# Editing a minibinder against a cyanobacterial GNAT family acetyltransferase

Target acetyltransferase: MHLQPIQSGHLRECSNLFVSVFSNPPWNETWKQEVALRRLKDCYNTPGSYGIVAIAENKIFGFAIGYAEAWHTDKHFYLKEMCVQSTNQRSGIGTQIMDVLHQDLASKGISMIYLLTMRDSPAAAFYEKCGFSNHPKITMMLKTA

Starting minibinder: MEERVFRSLEELLAGLRELYGSEFPAGKPMFEEIYDFLAARGYDFTIEFEDGKRRYRVRRRRAQ

Predicted complex (target, then binder):
């Protein structure tokens, strides 16, 4: 298993992995492949985008992708998607991706990484082990269109 | 060089600066910058974990 920066040529396989992971428990989301691909392409083409892929035997087993945003004194990174193959989710791949991502972002003056995840989920538990916590003041607000 | 493994970022940067001198970026370049630099020169650059320890692998790409 080796890690490298995401490149545009990875996005199709990343979208296939995304659908495979999120179409099954506990998420049970209904993703068409082309919609998942469009979501990852849009993220990749966002100014300040960056990501990491984990590869073994020319196959992607996990990835993380997001983008940097200017802030008034520094930069914040929005971790848009993170995904590890279901049969490998306890193998340390996610932790390795996060470690590489975090170290690299810190070297570029990123002061904060933030994300959205499901409350009381395996994903939330993973991020807590990686040092994430709930923001003390900011919340997500919704309005149906 | 067919393949070389570095045990730290400091060791990697020192080794690459010895080989490439002023052509190699100064300071602490990002993973992507090092990756692109080496890719332009026919090498793959990856990060791996061996027994929980980070390793930096540089390996010549096979010509096609």
């Amino acid at each position: 298993m080796h890690l490298q920066p995401i490149q545009s040529g990875h996005l199709r396989e990343c979208s296939n992995l995304f659908v495979s992971v999120f179409s099954n428990p506990p998420w049970n989301e209904t993703w068409k492949q082309e919609v998942a691909l469009r979501r990852l392409k849009d993220c990749y083409n966002t100014p300040g985008s960056y990501g990491i892929v984990a590869i073994a035997e020319n196959k992607i087993f996990g990835f993380a992708i997001g983008y940097a945003e200017a802030w008034h004194t520094d930069k914040h990174f929005y971790l848009k998607e993170m995904c590890v193959q279901s049969t490998n989710q306890r193998s340390g791949i996610g932790t390795q991706i996060m470690d590489v991502l975090h170290q690299d972002l810190a070297s570029k003056g990123i002061s904060m990484i933030y994300l959205l995840t499901m409350r009381d989920s395996p994903a939330a538990a993973f991020y807590e082990k990686c040092g994430f916590s709930n923001h003390p003041k900011i919340t997500m607000m919704l309005k149906t269109a | 060089m067919e393949e070389r493994v570095f045990r730290s970022l400091e060791e990697l940067l020192a080794g690459l600066r010895e080989l490439y001198g002023s052509e190699f970026p100064a300071g602490k370049p990002m993973f992507e910058e090092i990756y692109d630099f080496l890719a332009a020169r026919g090498y793959d650059f990856t990060i791996e974990f061996e027994d929980g320890k980070r390793r930096y692998r540089v390996r010549r790409r096979r010509a096609q």

All structures here came from a model, and every effect on binding was predicted by scoring them, not measured.

## Step 1: E32N

Binder E32, in the second helix, lay against target P5 and Y50. With asparagine there, predicted affinity was higher, and this became the working design. N32 kept both contacts, while binder E33 gained a salt bridge to target K108 and a few packing contacts elsewhere disappeared. A neutral side chain may suit this proline and aromatic ring better than an acid.

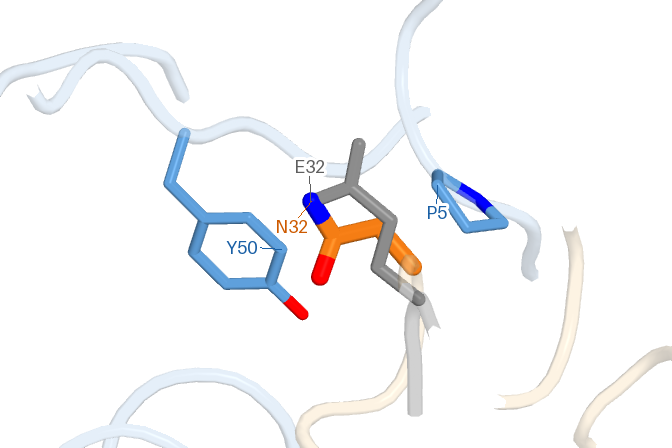
E32N beside target P5 and Y50, with the old side chain gray, the new one orange and target residues blue. These views use one predicted model apiece and draw its polar contacts as dashes; only those that persist from model to model count as bonds in the text.

## Step 2: M30L

In a binder loop, M30 touched target Y50, D104 and K108. The leucine variant was predicted to bind worse and was set aside. L30 reached only D104 and K108, though the missing contact need not have been the cause.

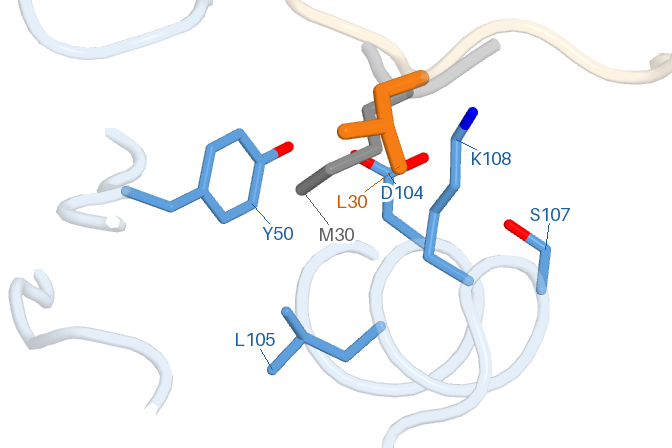
M30L with target Y50, D104 and K108.

## Step 3: M30S

Serine next replaced the same methionine, removing most of the side chain that met target Y50, D104 and K108. Predicted affinity fell. S30 hydrogen-bonded to K108 but left the other two, and binder E33 lost its salt bridge. One polar contact probably could not replace broader packing.

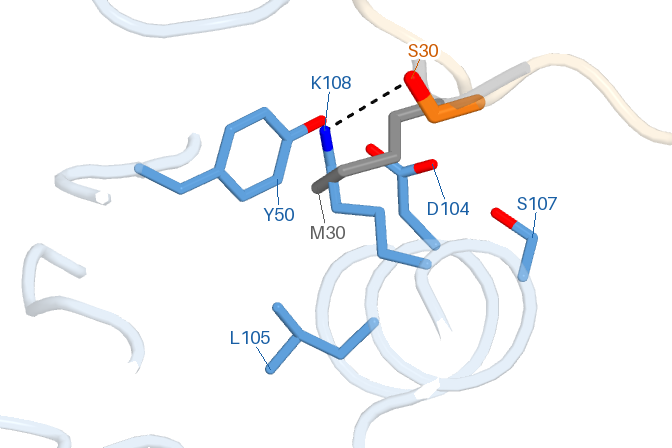
M30S near target Y50, D104 and K108.

## Step 4: R54P

From the binder's third strand, R54 formed a salt bridge with target D99, hydrogen-bonded to its backbone and to Q103, and touched V100. Proline left predicted affinity about the same, so the working design kept arginine. P54 made no lasting target contact, suggesting that those polar bonds added little, perhaps because water competes for them.

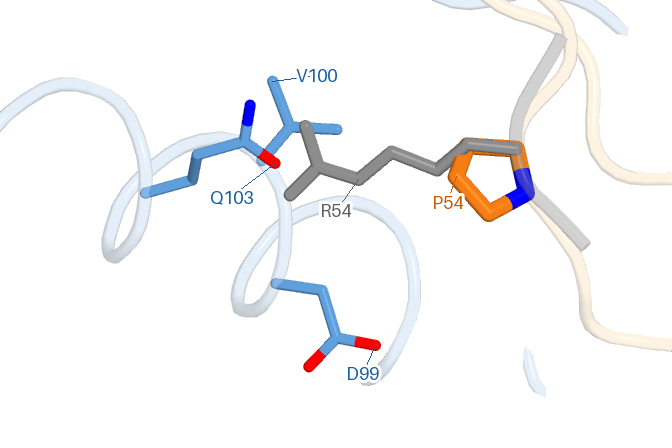
R54P opposite target D99, V100 and Q103.

## Step 5: F31Q

Binder F31, in the second helix, nestled among target L3, Q4, P5 and V100, with its backbone hydrogen-bonded to D104. Glutamine made the design far inferior by the score, and the model could not place it reliably. A polar amide was probably a poor substitute for a ring in this largely hydrophobic patch.

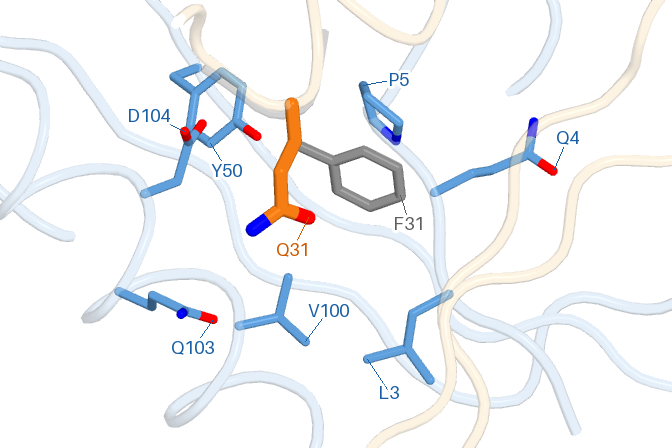
F31Q among target L3, Q4, P5, V100 and D104.

## Step 6: K28R/F31H

Binder loop residue K28, which touched target S107, became arginine, while histidine replaced F31 against target L3, Q4, P5 and V100. Predicted affinity dropped sharply, and no dependable bound structure emerged. Histidine's smaller, polar ring is a plausible cause, but the edits were not separated.

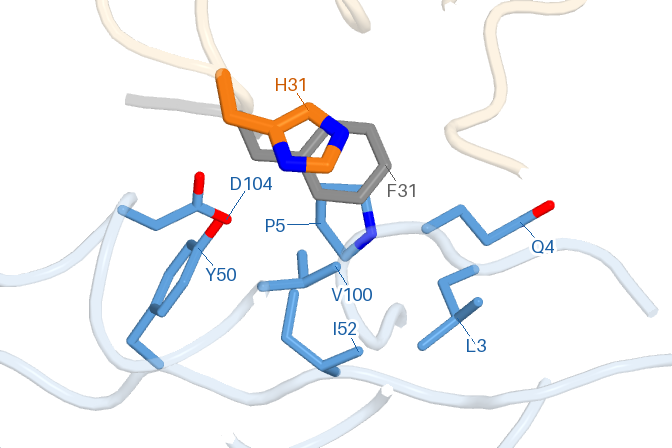
F31H with target L3, Q4, P5 and V100.

## Step 7: T46V/F49W

On the binder's second strand, T46 touched target H2, and F49 touched Q96 and V100. The double edit scored about level with the working design and was not kept. V46 still met H2, W49 lay against M1, L3 and Q96, and binder R54 lost its hold on D99. Gains and losses may have canceled.

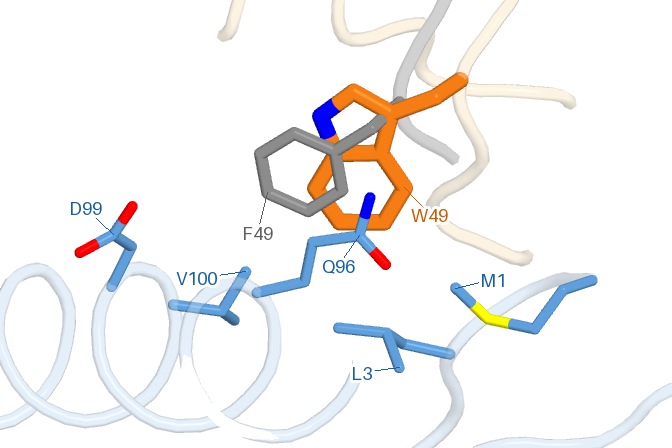
F49W near target M1, L3, Q96 and V100.

## Step 8: Y56D

Binder Y56, on the third strand, hydrogen-bonded to target Q103. Predicted binding hardly changed with aspartate, and tyrosine stayed. D56 had no stable partner on the target, and binder R54 again let go of D99, further suggesting that these polar contacts were dispensable.

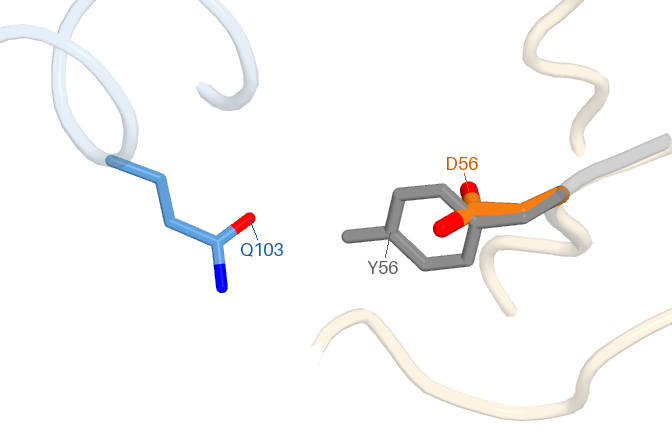
Y56D opposite target Q103.

## Step 9: N32D

Binder N32, resting on target P5 and Y50, was exchanged for an acid of nearly the same shape. The variant was inferior by the score. D32 touched the same two residues. Since both glutamate and aspartate trailed asparagine, negative charge was the likely drawback, more than length.

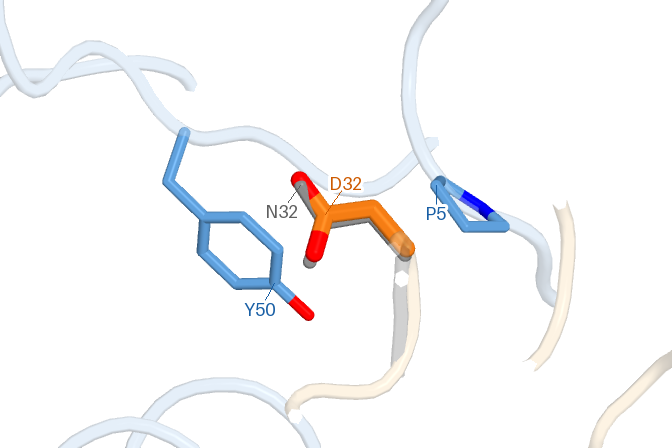
N32D beside target P5 and Y50.

## Step 10: F31V

Valine took the place of binder F31 in the patch formed by target L3, Q4, P5 and V100. The design was predicted to bind far worse, and its position on the target was uncertain. Hydrophobicity alone seemed insufficient: the site probably needed the ring's size and shape too.

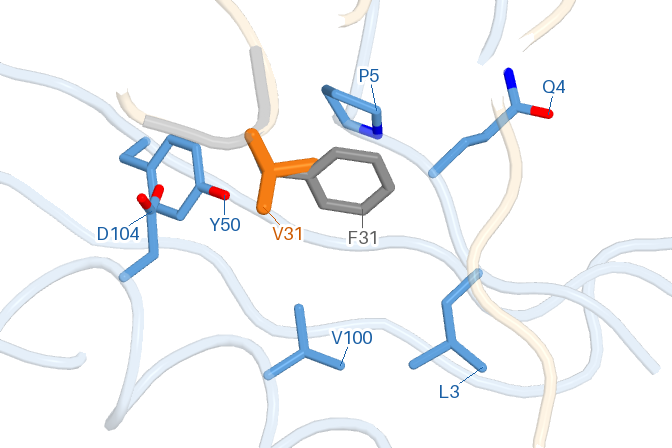
F31V among target L3, Q4, P5 and V100.

## Step 11: Y35Q

Binder Y35, in the second helix, leaned on target P5. With glutamine, predicted affinity was lower. Q35 retained P5 and added a hydrogen bond to Q7, but binder F31 slipped away from target L3 and Q4. An aromatic ring may have covered the proline more effectively.

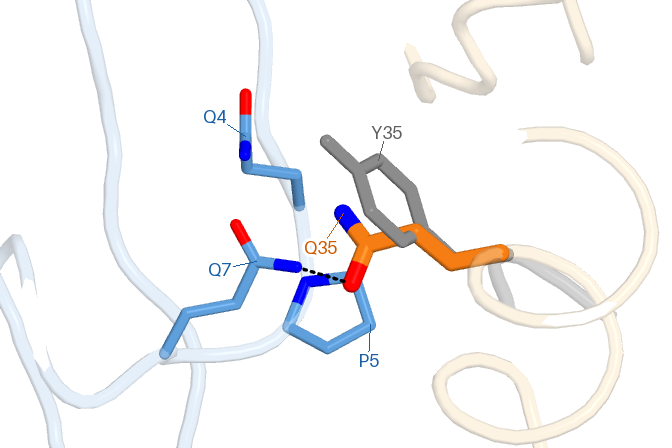
Y35Q with target Q4, P5 and Q7.

## Step 12: M30H

Histidine was tried at binder M30, whose side chain spanned target Y50, D104 and K108. This variant was far inferior by the score and yielded no trustworthy complex. A rigid, polar ring may have fitted poorly where a nonpolar chain had lain.

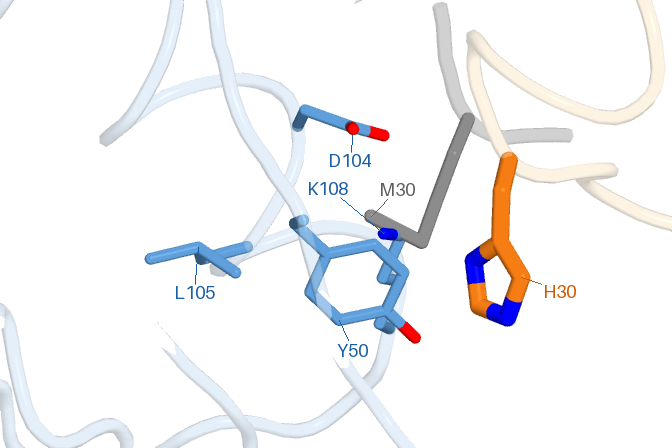
M30H near target Y50, D104 and K108.

## Step 13: L9T/P29D

Binder L9, in the first helix, only grazed target Q103, as loop residue P29 did D104 and K108. Together the edits were predicted to weaken binding. Yet T9 hydrogen-bonded to Q103, and D29 formed a salt bridge with K108. These contacts did not explain the decline; losing proline's rigidity or helix-favoring leucine might have contributed.

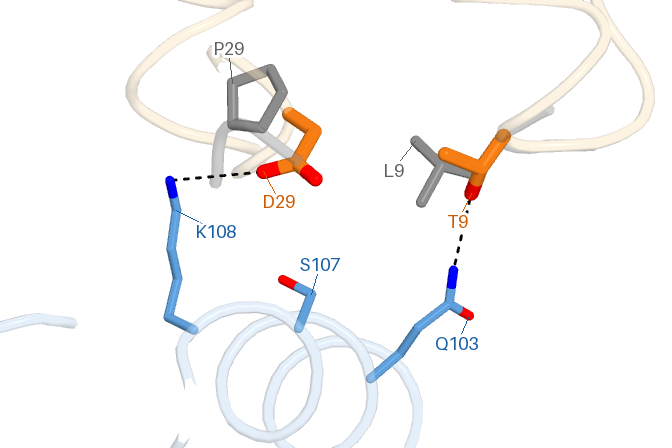
L9T/P29D with target Q103, S107 and K108.

## Step 14: L9K

Binder L9, with its glancing contact to target Q103, was now changed to lysine. Predicted affinity rose, and L9K joined E32N in the working design. K9 formed a salt bridge with target D104, probably because its long, positively charged side chain could span the gap to that acid.

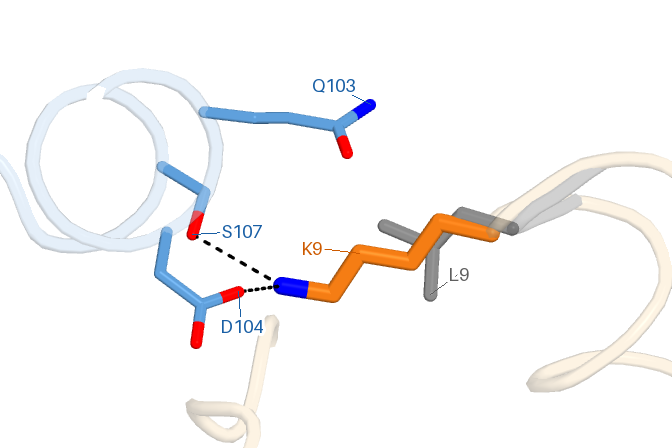
L9K near target Q103, D104 and S107.

## Step 15: M30L

Leucine was tried again, now alongside K9, in place of the binder methionine touching target Y50, D104 and K108. It was predicted to bind worse and was not adopted. This time L30 kept all three contacts, so losing Y50 could not be a general explanation for leucine's cost.

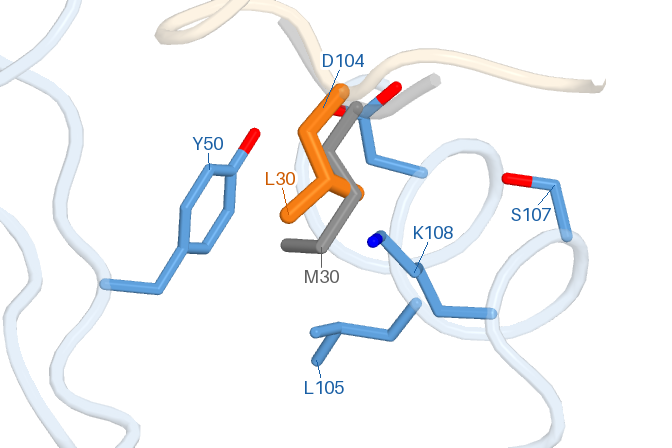
M30L beside target Y50, D104 and K108.

## Step 16: M30L/R54P

These edits replaced both binder M30, against target Y50, D104 and K108, and binder R54, against D99, V100 and Q103. The pair was superior by the score and entered the working design.

L30 touched target D104, L105 and K108, while P54 made no sustained contact. Binder F31 traded target L3, Q4 and P5 for packing on D104, and binder I47 gained packing on L3. Leucine alone had hurt, and proline alone had been neutral in an earlier design, so the gain may have come from a joint resettling of the interface.

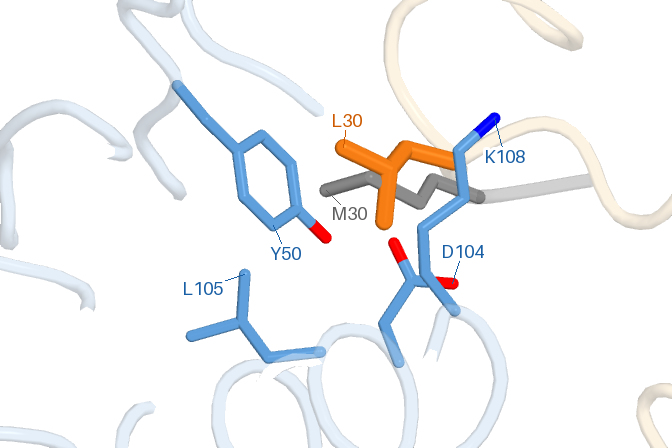
M30L with target Y50, D104, L105 and K108.

## Step 17: L30S/Y35L

Binder L30 lay against target D104, L105 and K108, and Y35 against P5 and Q7. After both were replaced, predicted affinity was much lower. L35 kept its partners, but S30 touched only K108, and binder E33 lost its salt bridge. That echoed the earlier serine variant, although losing the tyrosine ring may also have mattered.

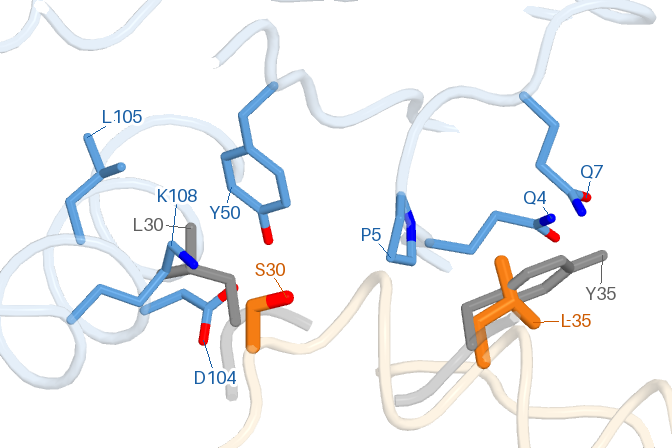
L30S/Y35L near target P5, Q7, D104, L105 and K108.

## Step 18: F45Y/I47L

On the binder's second strand, F45 brushed target Q4 and P5, while I47 touched L3 and V100 and made a backbone-to-backbone hydrogen bond with L3. The variant was predicted to bind far worse, with no reliable docked structure. Losing strand-favoring isoleucine or adding a hydroxyl could have disturbed the strand pairing; neither edit was tested alone.

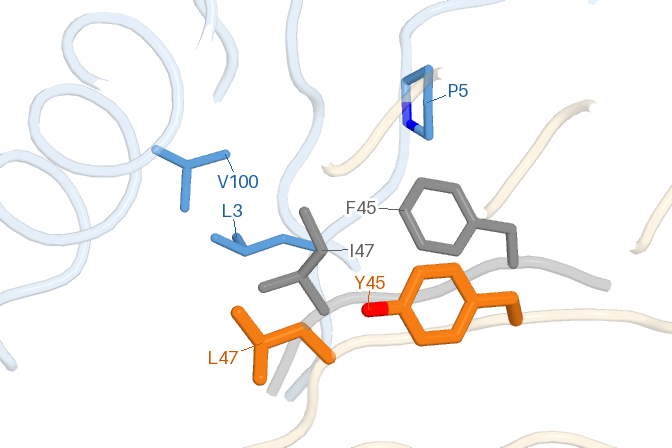
F45Y/I47L with target L3, P5 and V100.

## The final design

The best design, from step 16, carried L9K/M30L/E32N/R54P. It was predicted to bind far better than the start, and its interface was modeled with confidence.

Final sequence: MEERVFRSKEELLAGLRELYGSEFPAGKPLFNEIYDFLAARGYDFTIEFEDGKPRYRVRRRRAQ

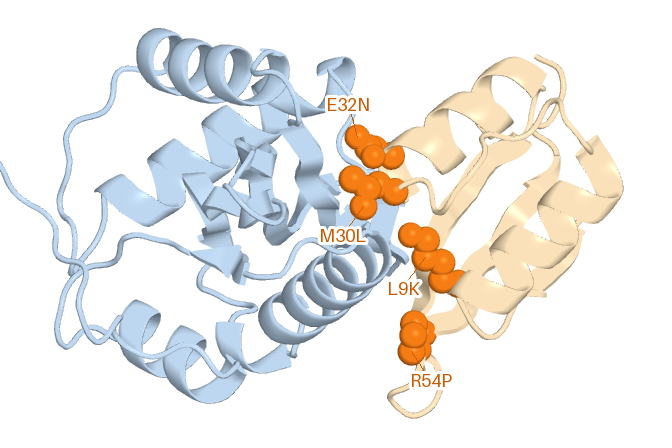
The final complex, with the target pale blue, the binder pale orange and side chains that differ from the start as orange spheres.

## What this target wants from a binder

The predictions favored a binder spanning the target's N-terminal strand and its helix from Q96 to K108. Binder position 31 called for a large, nonpolar ring: F31 ended against target V100 and D104, and every variant replacing it fared far worse. The binder strand carrying F45 and I47, paired with target L3, appeared best left intact.

Around this core, the models preferred neutral asparagine over an acid at binder position 32, and tyrosine at 35, both against target P5. Charge seemed useful where it met a partner, with binder K9 at target D104 and binder E33 at target K108. Position 30 favored a nonpolar chain over serine or histidine, with leucine beating methionine only alongside P54.

The polar bonds of binder R54 and Y56 looked expendable, and new hydrogen bonds did not ensure a better score. The predictions argued against trading nonpolar packing for such bonds, and against dismissing an edit before trying it in combination.